# A minibinder against an FG-GAP repeat domain-containing protein from Rhodobacterales

Target sequence: MILRSTITAMAVLLGGLPVFGQDQSPQAQRFCQSGQVDCFSGTTARYSGPTDRYPHGVLGDNLEWSRLTVTASDPASSYEIQLRSEVFEDVAPRLADLDGDDVPEVVVVQSHPRKGAQLAIYGPAGKRTATPYIGTRYRWLAPVGIADFNGDGAIDLAYVDRPHLFKGLQIWSYRDGNLHEVATVPDLTNHSIGEETIEGGLRYCDGRPEIVLADGGRAWVVVVYHQSGAFVRQTLGPYSPDAVKAALSRC

Starting binder: MIRRIELTIRYNGKEKYIEFRYDDDKVLYLMVEKDDNIIRYKSNNFEKVLKVILEVLELFLKER

All structures and changes in binding described here are computed predictions, not measurements.

## The loop and strand 4

The first design combines D36L and Y41L. The binder's Asp36, in a loop, hydrogen-bonds to target Arg84, Ser85 and Glu86, while Tyr41 on strand 4 rests against target Ser77, Tyr79 and Pro124. The design ranks lower than the start. Leu36 keeps only a backbone hydrogen bond to Arg84, and Leu41 makes glancing contacts. Losing the carboxylate's hydrogen bonds is a plausible cause, though the substitutions are not separated.

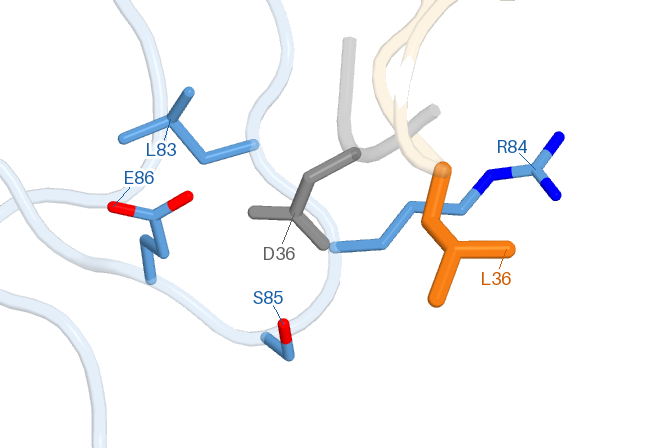
D36L beside target Arg84, Ser85 and Glu86, with the old side chain gray, the new one orange and target residues blue. Only one of the repeated predictions is pictured each time, with dashes for its possible hydrogen bonds; some don't hold up in repeat predictions, and the text doesn't count them.

D36K replaces the same aspartate, and N45W changes a binder loop residue touching target Pro75. Predicted affinity falls sharply, and no reliable binding pose emerges. Lysine might seem a good partner for the target's Glu86, but it cannot accept hydrogen bonds as aspartate can and may be repelled by Arg84. The bulky tryptophan could also be responsible.

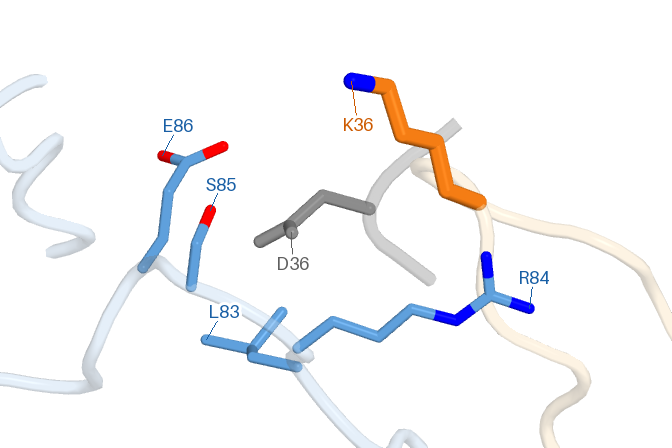
D36K laid onto the starting pose, near target Arg84, Ser85 and Glu86.

I38V and K42P both alter binder strand 4. Ile38 pairs its backbone with target Gln82 and leans on Arg84, and Lys42 pairs with target Ser78. The pair is predicted to be strongly deleterious, leaving the binder's placement uncertain. Proline is the likelier culprit, since it lacks the amide hydrogen used in strand pairing.

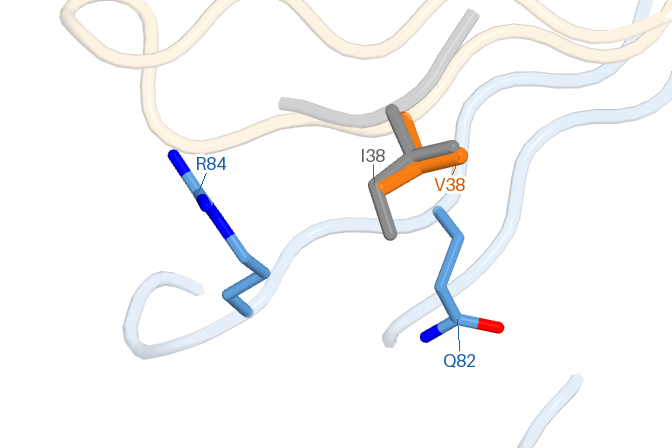
I38V beside target Gln82 and Arg84.

On the same strand, N37E changes an asparagine hydrogen-bonded to target Tyr122, and R40K an arginine that has both backbone pairing and a salt bridge with target Glu80. The modelled interface improves, and this becomes the working design. Glu37 keeps the Tyr122 bond, lies against Ile81 and Tyr122, and reaches the target backbone at Lys127. Lys40 retains only the backbone pairing, so glutamate's extra reach is the more likely source of the gain.

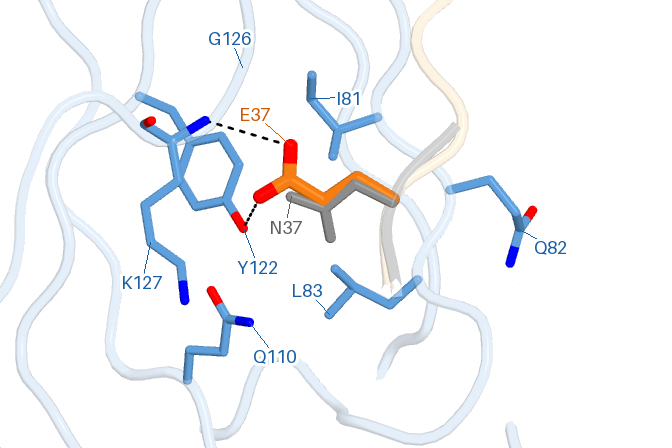
N37E among target Ile81, Tyr122 and Lys127.

## The helix and neighboring loop and strand positions

K34W replaces a binder loop lysine that hydrogen-bonds to the backbone of target Ala125, and V52A shortens a helix residue resting on target Pro124 and Ala125. The design ranks far below the working design and has no dependable pose. Losing the lysine's bond, adding a large ring or thinning the helix's nonpolar contact could each contribute.

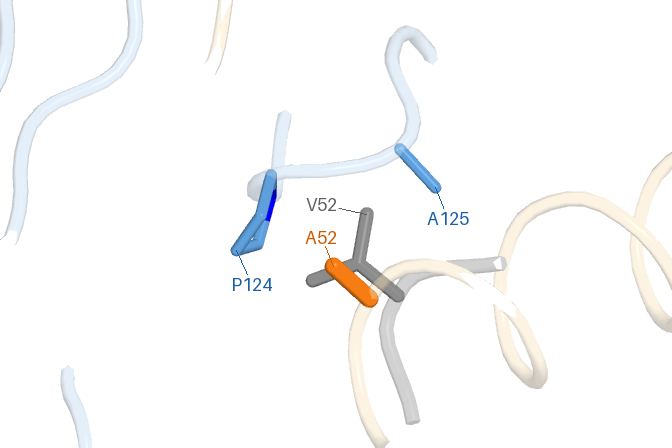
V52A opposite target Pro124 and Ala125.

D36E lengthens the binder's acid against the target's Arg84–Glu86 loop, and K42R changes the residue paired with target Ser78. Predicted affinity rises, and both substitutions join the working design. Glu36 makes the same contacts as the aspartate, still close to the like-charged Glu86, and Arg42 keeps the backbone pairing. The contacts do not explain the gain.

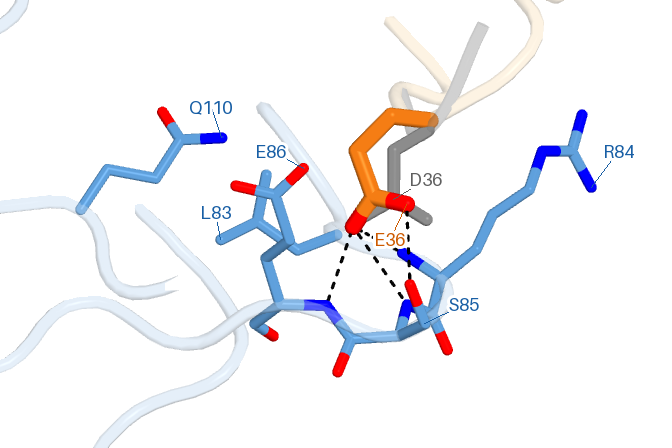
D36E beside target Arg84, Ser85 and Glu86.

Y41L is now paired with R42Y. The binder's Tyr41 touches target Ser77, Tyr79 and Pro124, and Arg42 bonds to Ser78 through its backbone. This design ranks lower. Leu41 meets Ala76 and Tyr79, and Tyr42 preserves the pairing. Nearby, binder Lys48 gains a salt bridge to target Asp74, but both it and Asn45 leave Pro75, which suggests a less favorable seating of this end of the binder.

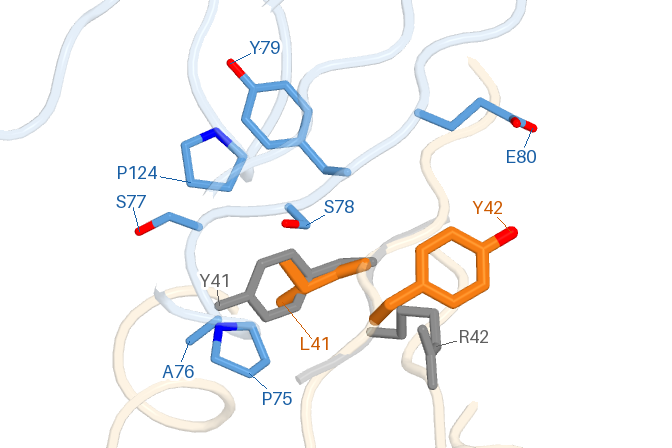
Y41L and R42Y along target Pro75 to Glu80, with Pro124.

E37P replaces the binder glutamate bonded to target Tyr122 and Lys127, and L59K changes a helix leucine lying against target Ala125 and Arg128. The modelled interface deteriorates severely, with no trustworthy pose. Proline cannot supply glutamate's side-chain hydrogen bonds, and lysine would bring a positive charge near Arg128. Either could be costly.

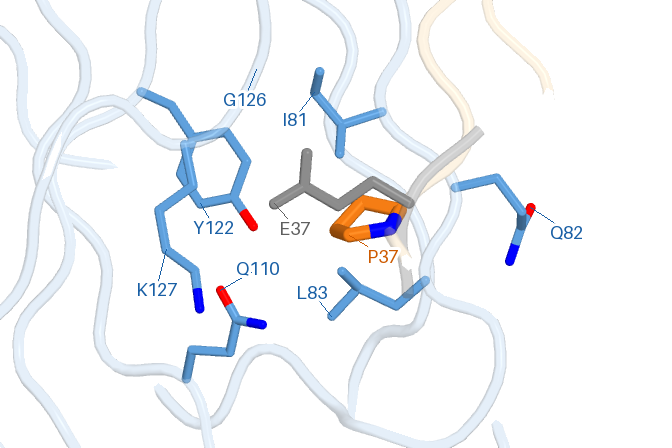
E37P laid onto the working design's pose, near target Ile81, Tyr122 and Lys127.

E33F removes the acid on binder strand 3 that forms a salt bridge with target Arg84, while E37D shortens the one reaching Tyr122 and Lys127. Together they are predicted to be deleterious. Phe33 finds no steady partner, and Asp37 shifts to target Leu83 and the Arg84 backbone, near the like-charged Glu86. Binder Lys34 and Asp35 also lose hydrogen bonds to the target. Charge alone seems insufficient at 37, although the lost salt bridge may matter as much.

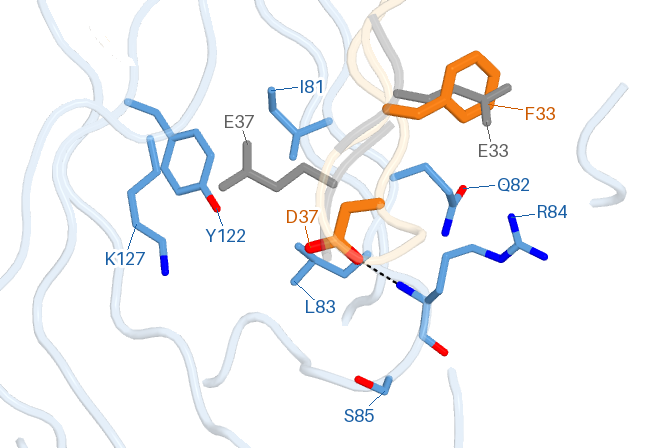
E37D and E33F with target Leu83, Arg84, Tyr122 and Lys127.

E36D restores aspartate against the target's Arg84–Glu86 loop, and E55Q neutralizes a helix glutamate that touches target Ala125 and forms a salt bridge with Arg128. Predicted affinity falls. Asp36 reproduces the glutamate's contacts, whereas Gln55 only grazes Pro124 and Ala125. The missing salt bridge is the visible loss, but the reversion may undo part of the earlier gain too.

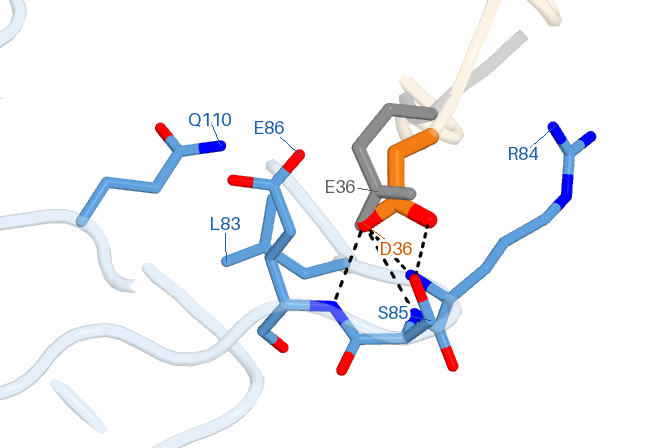
E36D beside target Arg84, Ser85 and Glu86.

R42N alters the binder residue paired with target Ser78, and L59Q the leucine against target Ala125 and Arg128. The result ranks below the working design. Asn42 adds hydrogen bonds to Ser78 and the Ala76 backbone, yet Gln59 merely brushes Ala125 and Lys127. Binder Tyr41 also leaves Ser77, and Asn45 and Lys48 leave Pro75. The new polar bonds apparently fail to offset the looser packing.

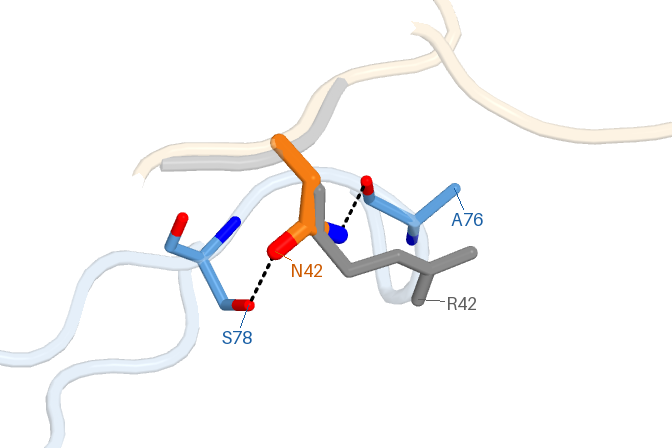
R42N beside target Ala76 and Ser78.

I39S changes a strand 4 isoleucine nestled against target Ile81 and Gly126, and E55R reverses the binder charge facing target Arg128. Predicted affinity drops steeply. Ser39 hardly reaches Glu80 and Ile81, while Arg55 still touches Ala125 but sits near the like-charged Arg128. Binder Glu37 also loses its packing against Tyr122. Reduced nonpolar contact and charge repulsion probably compound each other.

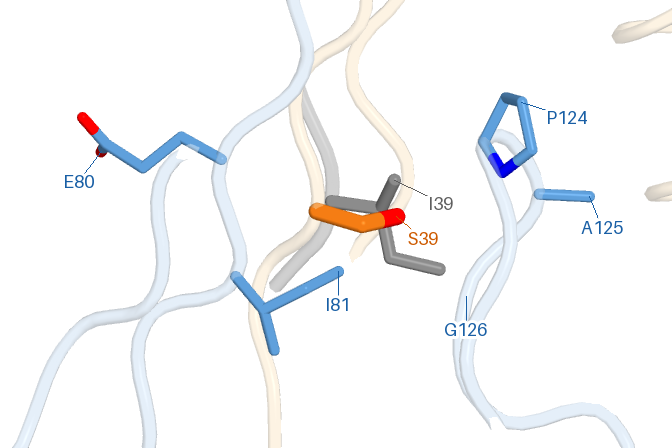
I39S with target Glu80, Ile81 and Gly126.

E37P is next combined with V52L, changing the binder glutamate bonded to target Tyr122 and Lys127 and the valine on target Pro124 and Ala125. The design ranks much lower. Leu52 keeps the valine's partners, and Pro37 touches Ile81 and Tyr122 without hydrogen-bonding. The binder also loses the Glu33 salt bridge and Glu36 backbone pairing with Arg84, and the Lys34 bond to Ala125. Proline plausibly distorts the adjoining loop, consistent with the other Pro37 design.

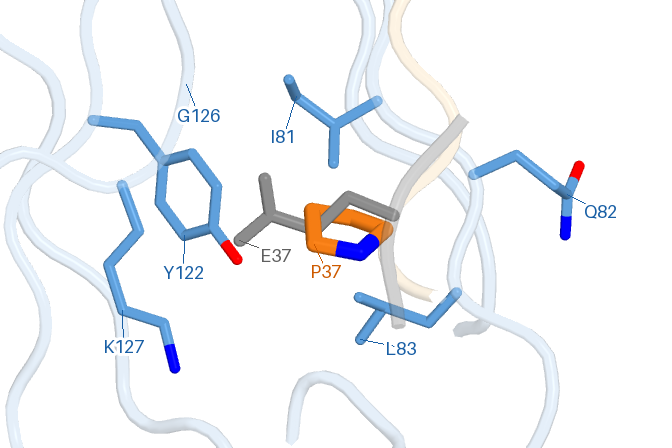
E37P among target Ile81, Tyr122 and Lys127.

## Positions facing Pro75, Arg84 and Ala125

Y41L is combined this time with K48M. The binder's Tyr41 contacts target Ser77, Tyr79 and Pro124, and Lys48 on the helix touches target Pro75. The pair is predicted to be beneficial and enters the working design. Leu41 now contacts only Tyr79, while Met48 covers both Pro75 and Ser77. Since Y41L appeared in two lower-ranking designs, the gain may come from methionine, whose flexible nonpolar chain suits a proline ring, or from the two fitting together.

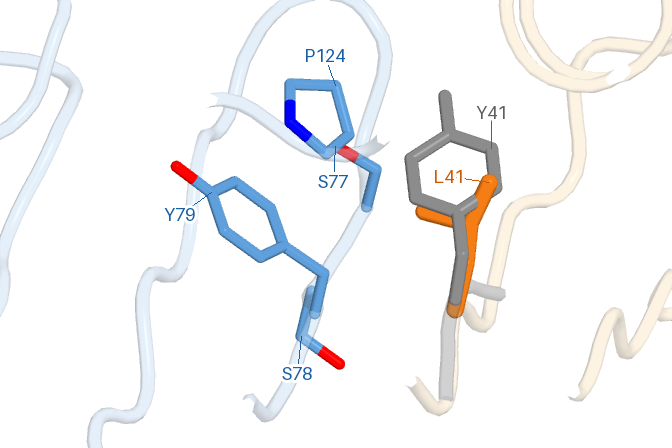
Y41L with target Ser77, Tyr79 and Pro124.

E33D shortens the binder's salt-bridge partner for target Arg84, and E36K reverses the charge against the Arg84–Glu86 loop. The modelled interface deteriorates drastically, and the pose becomes unreliable. This echoes the earlier lysine at 36 and suggests that hydrogen bonding here outweighs any attraction to Glu86, though Asp33 may also fall short of the arginine.

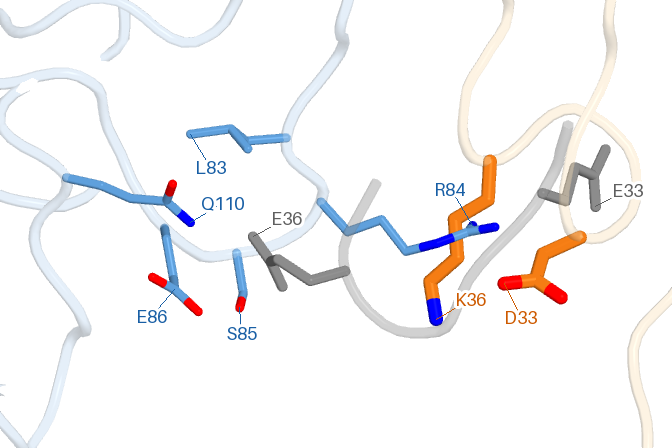
E36K and E33D laid onto the working design's pose, near target Arg84, Ser85 and Glu86.

E36Y puts an aromatic ring in place of that same loop-binding glutamate, and E55I replaces the binder's partner for target Arg128. They are predicted to be highly deleterious, and no convincing pose is found. Both remove an acid near a target arginine, and tyrosine may also be too bulky for the site.

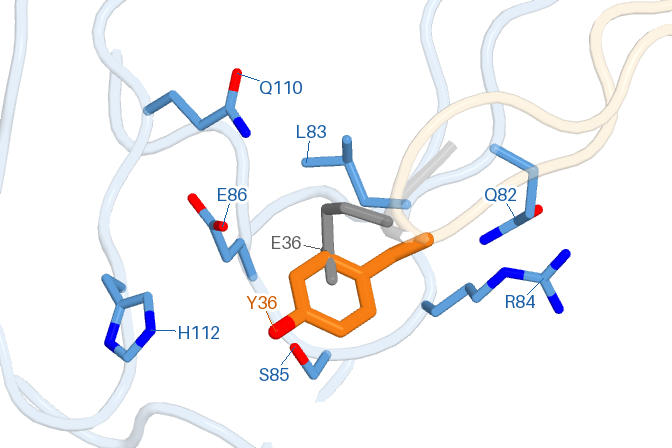
E36Y laid onto the working design's pose, near target Arg84, Ser85 and Glu86.

V52T and V56A alter binder helix valines, the first touching target Pro124 and Ala125 and the second Ala125. The combination is predicted to be neutral, so the working design stays. Thr52, shaped much like valine, keeps both partners, while Ala56 only skims Ala125. This patch seems to tolerate a hydroxyl at 52 and less bulk at 56.

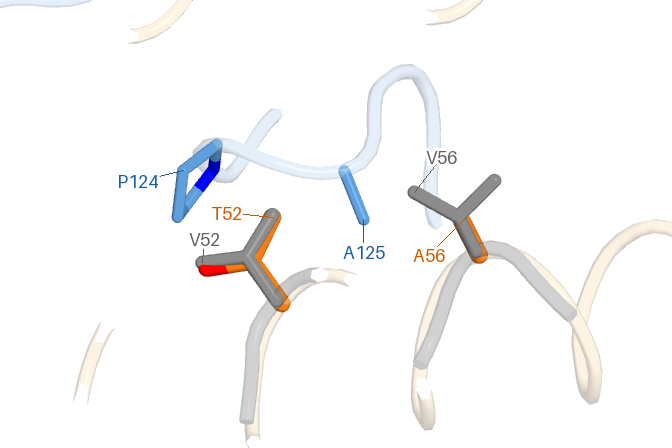
V52T and V56A opposite target Pro124 and Ala125.

## Strands 1 and 3

R10T and L28W change residues on binder strands 1 and 3, neither in steady contact with the target. Predicted affinity is essentially unchanged, and neither is carried forward. The new side chains also find no lasting partner, which probably explains the indifference.

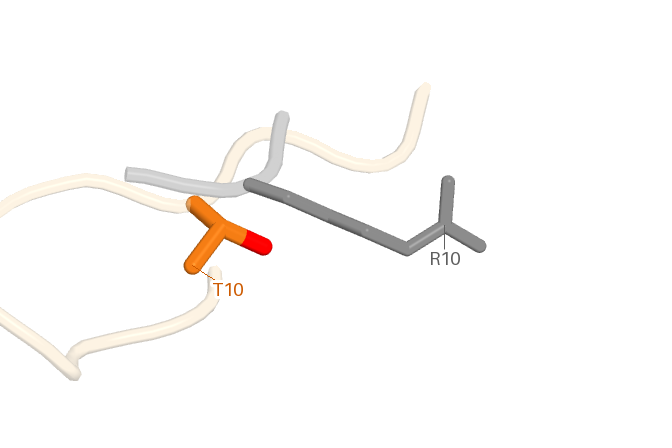
R10T, with no target residue close enough to be drawn.

## What the target wants

The best design overall carries D36E, N37E, R40K, Y41L, K42R and K48M. It ranks far above the start, and its interface is predicted with confidence.

Final binder: MIRRIELTIRYNGKEKYIEFRYDDDKVLYLMVEKDEEIIKLRSNNFEMVLKVILEVLELFLKER

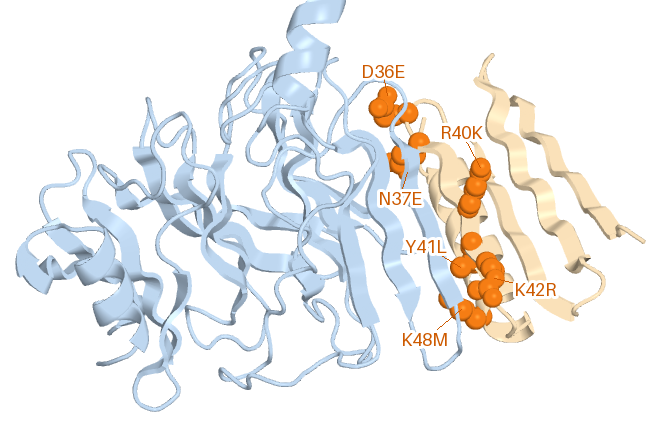
The final complex, with the target pale blue, the binder pale orange and side chains that differ from the start as orange spheres.

Because substitutions came in pairs, preferences at single positions are inferences. The predictions favor a binder strand whose residues 38, 40 and 42 pair through their backbones with target Gln82, Glu80 and Ser78. The side-chain salt bridge from 40 appears dispensable, while proline at 37 or 42 is best avoided.

They also favor glutamates at four binder positions: 33 for the target's Arg84, 36 for its Arg84–Glu86 loop, 37 for Tyr122 and the Lys127 backbone, and 55 for Arg128. Every design with a non-acidic residue at one of these ranks lower, and far lower with a positive charge at 36 or 55.

Elsewhere, the favored side chains are mostly nonpolar: isoleucine at 39 against target Ile81, leucine at 41 against Tyr79 when accompanied by methionine at 48 over Pro75 and Ser77, a valine-sized residue at 52 on Pro124 and Ala125, and leucine at 59 beside Ala125. Position 56 appears more forgiving. The predictions argue against polar replacements at 39 and 59, and against trading this close packing for extra hydrogen bonds.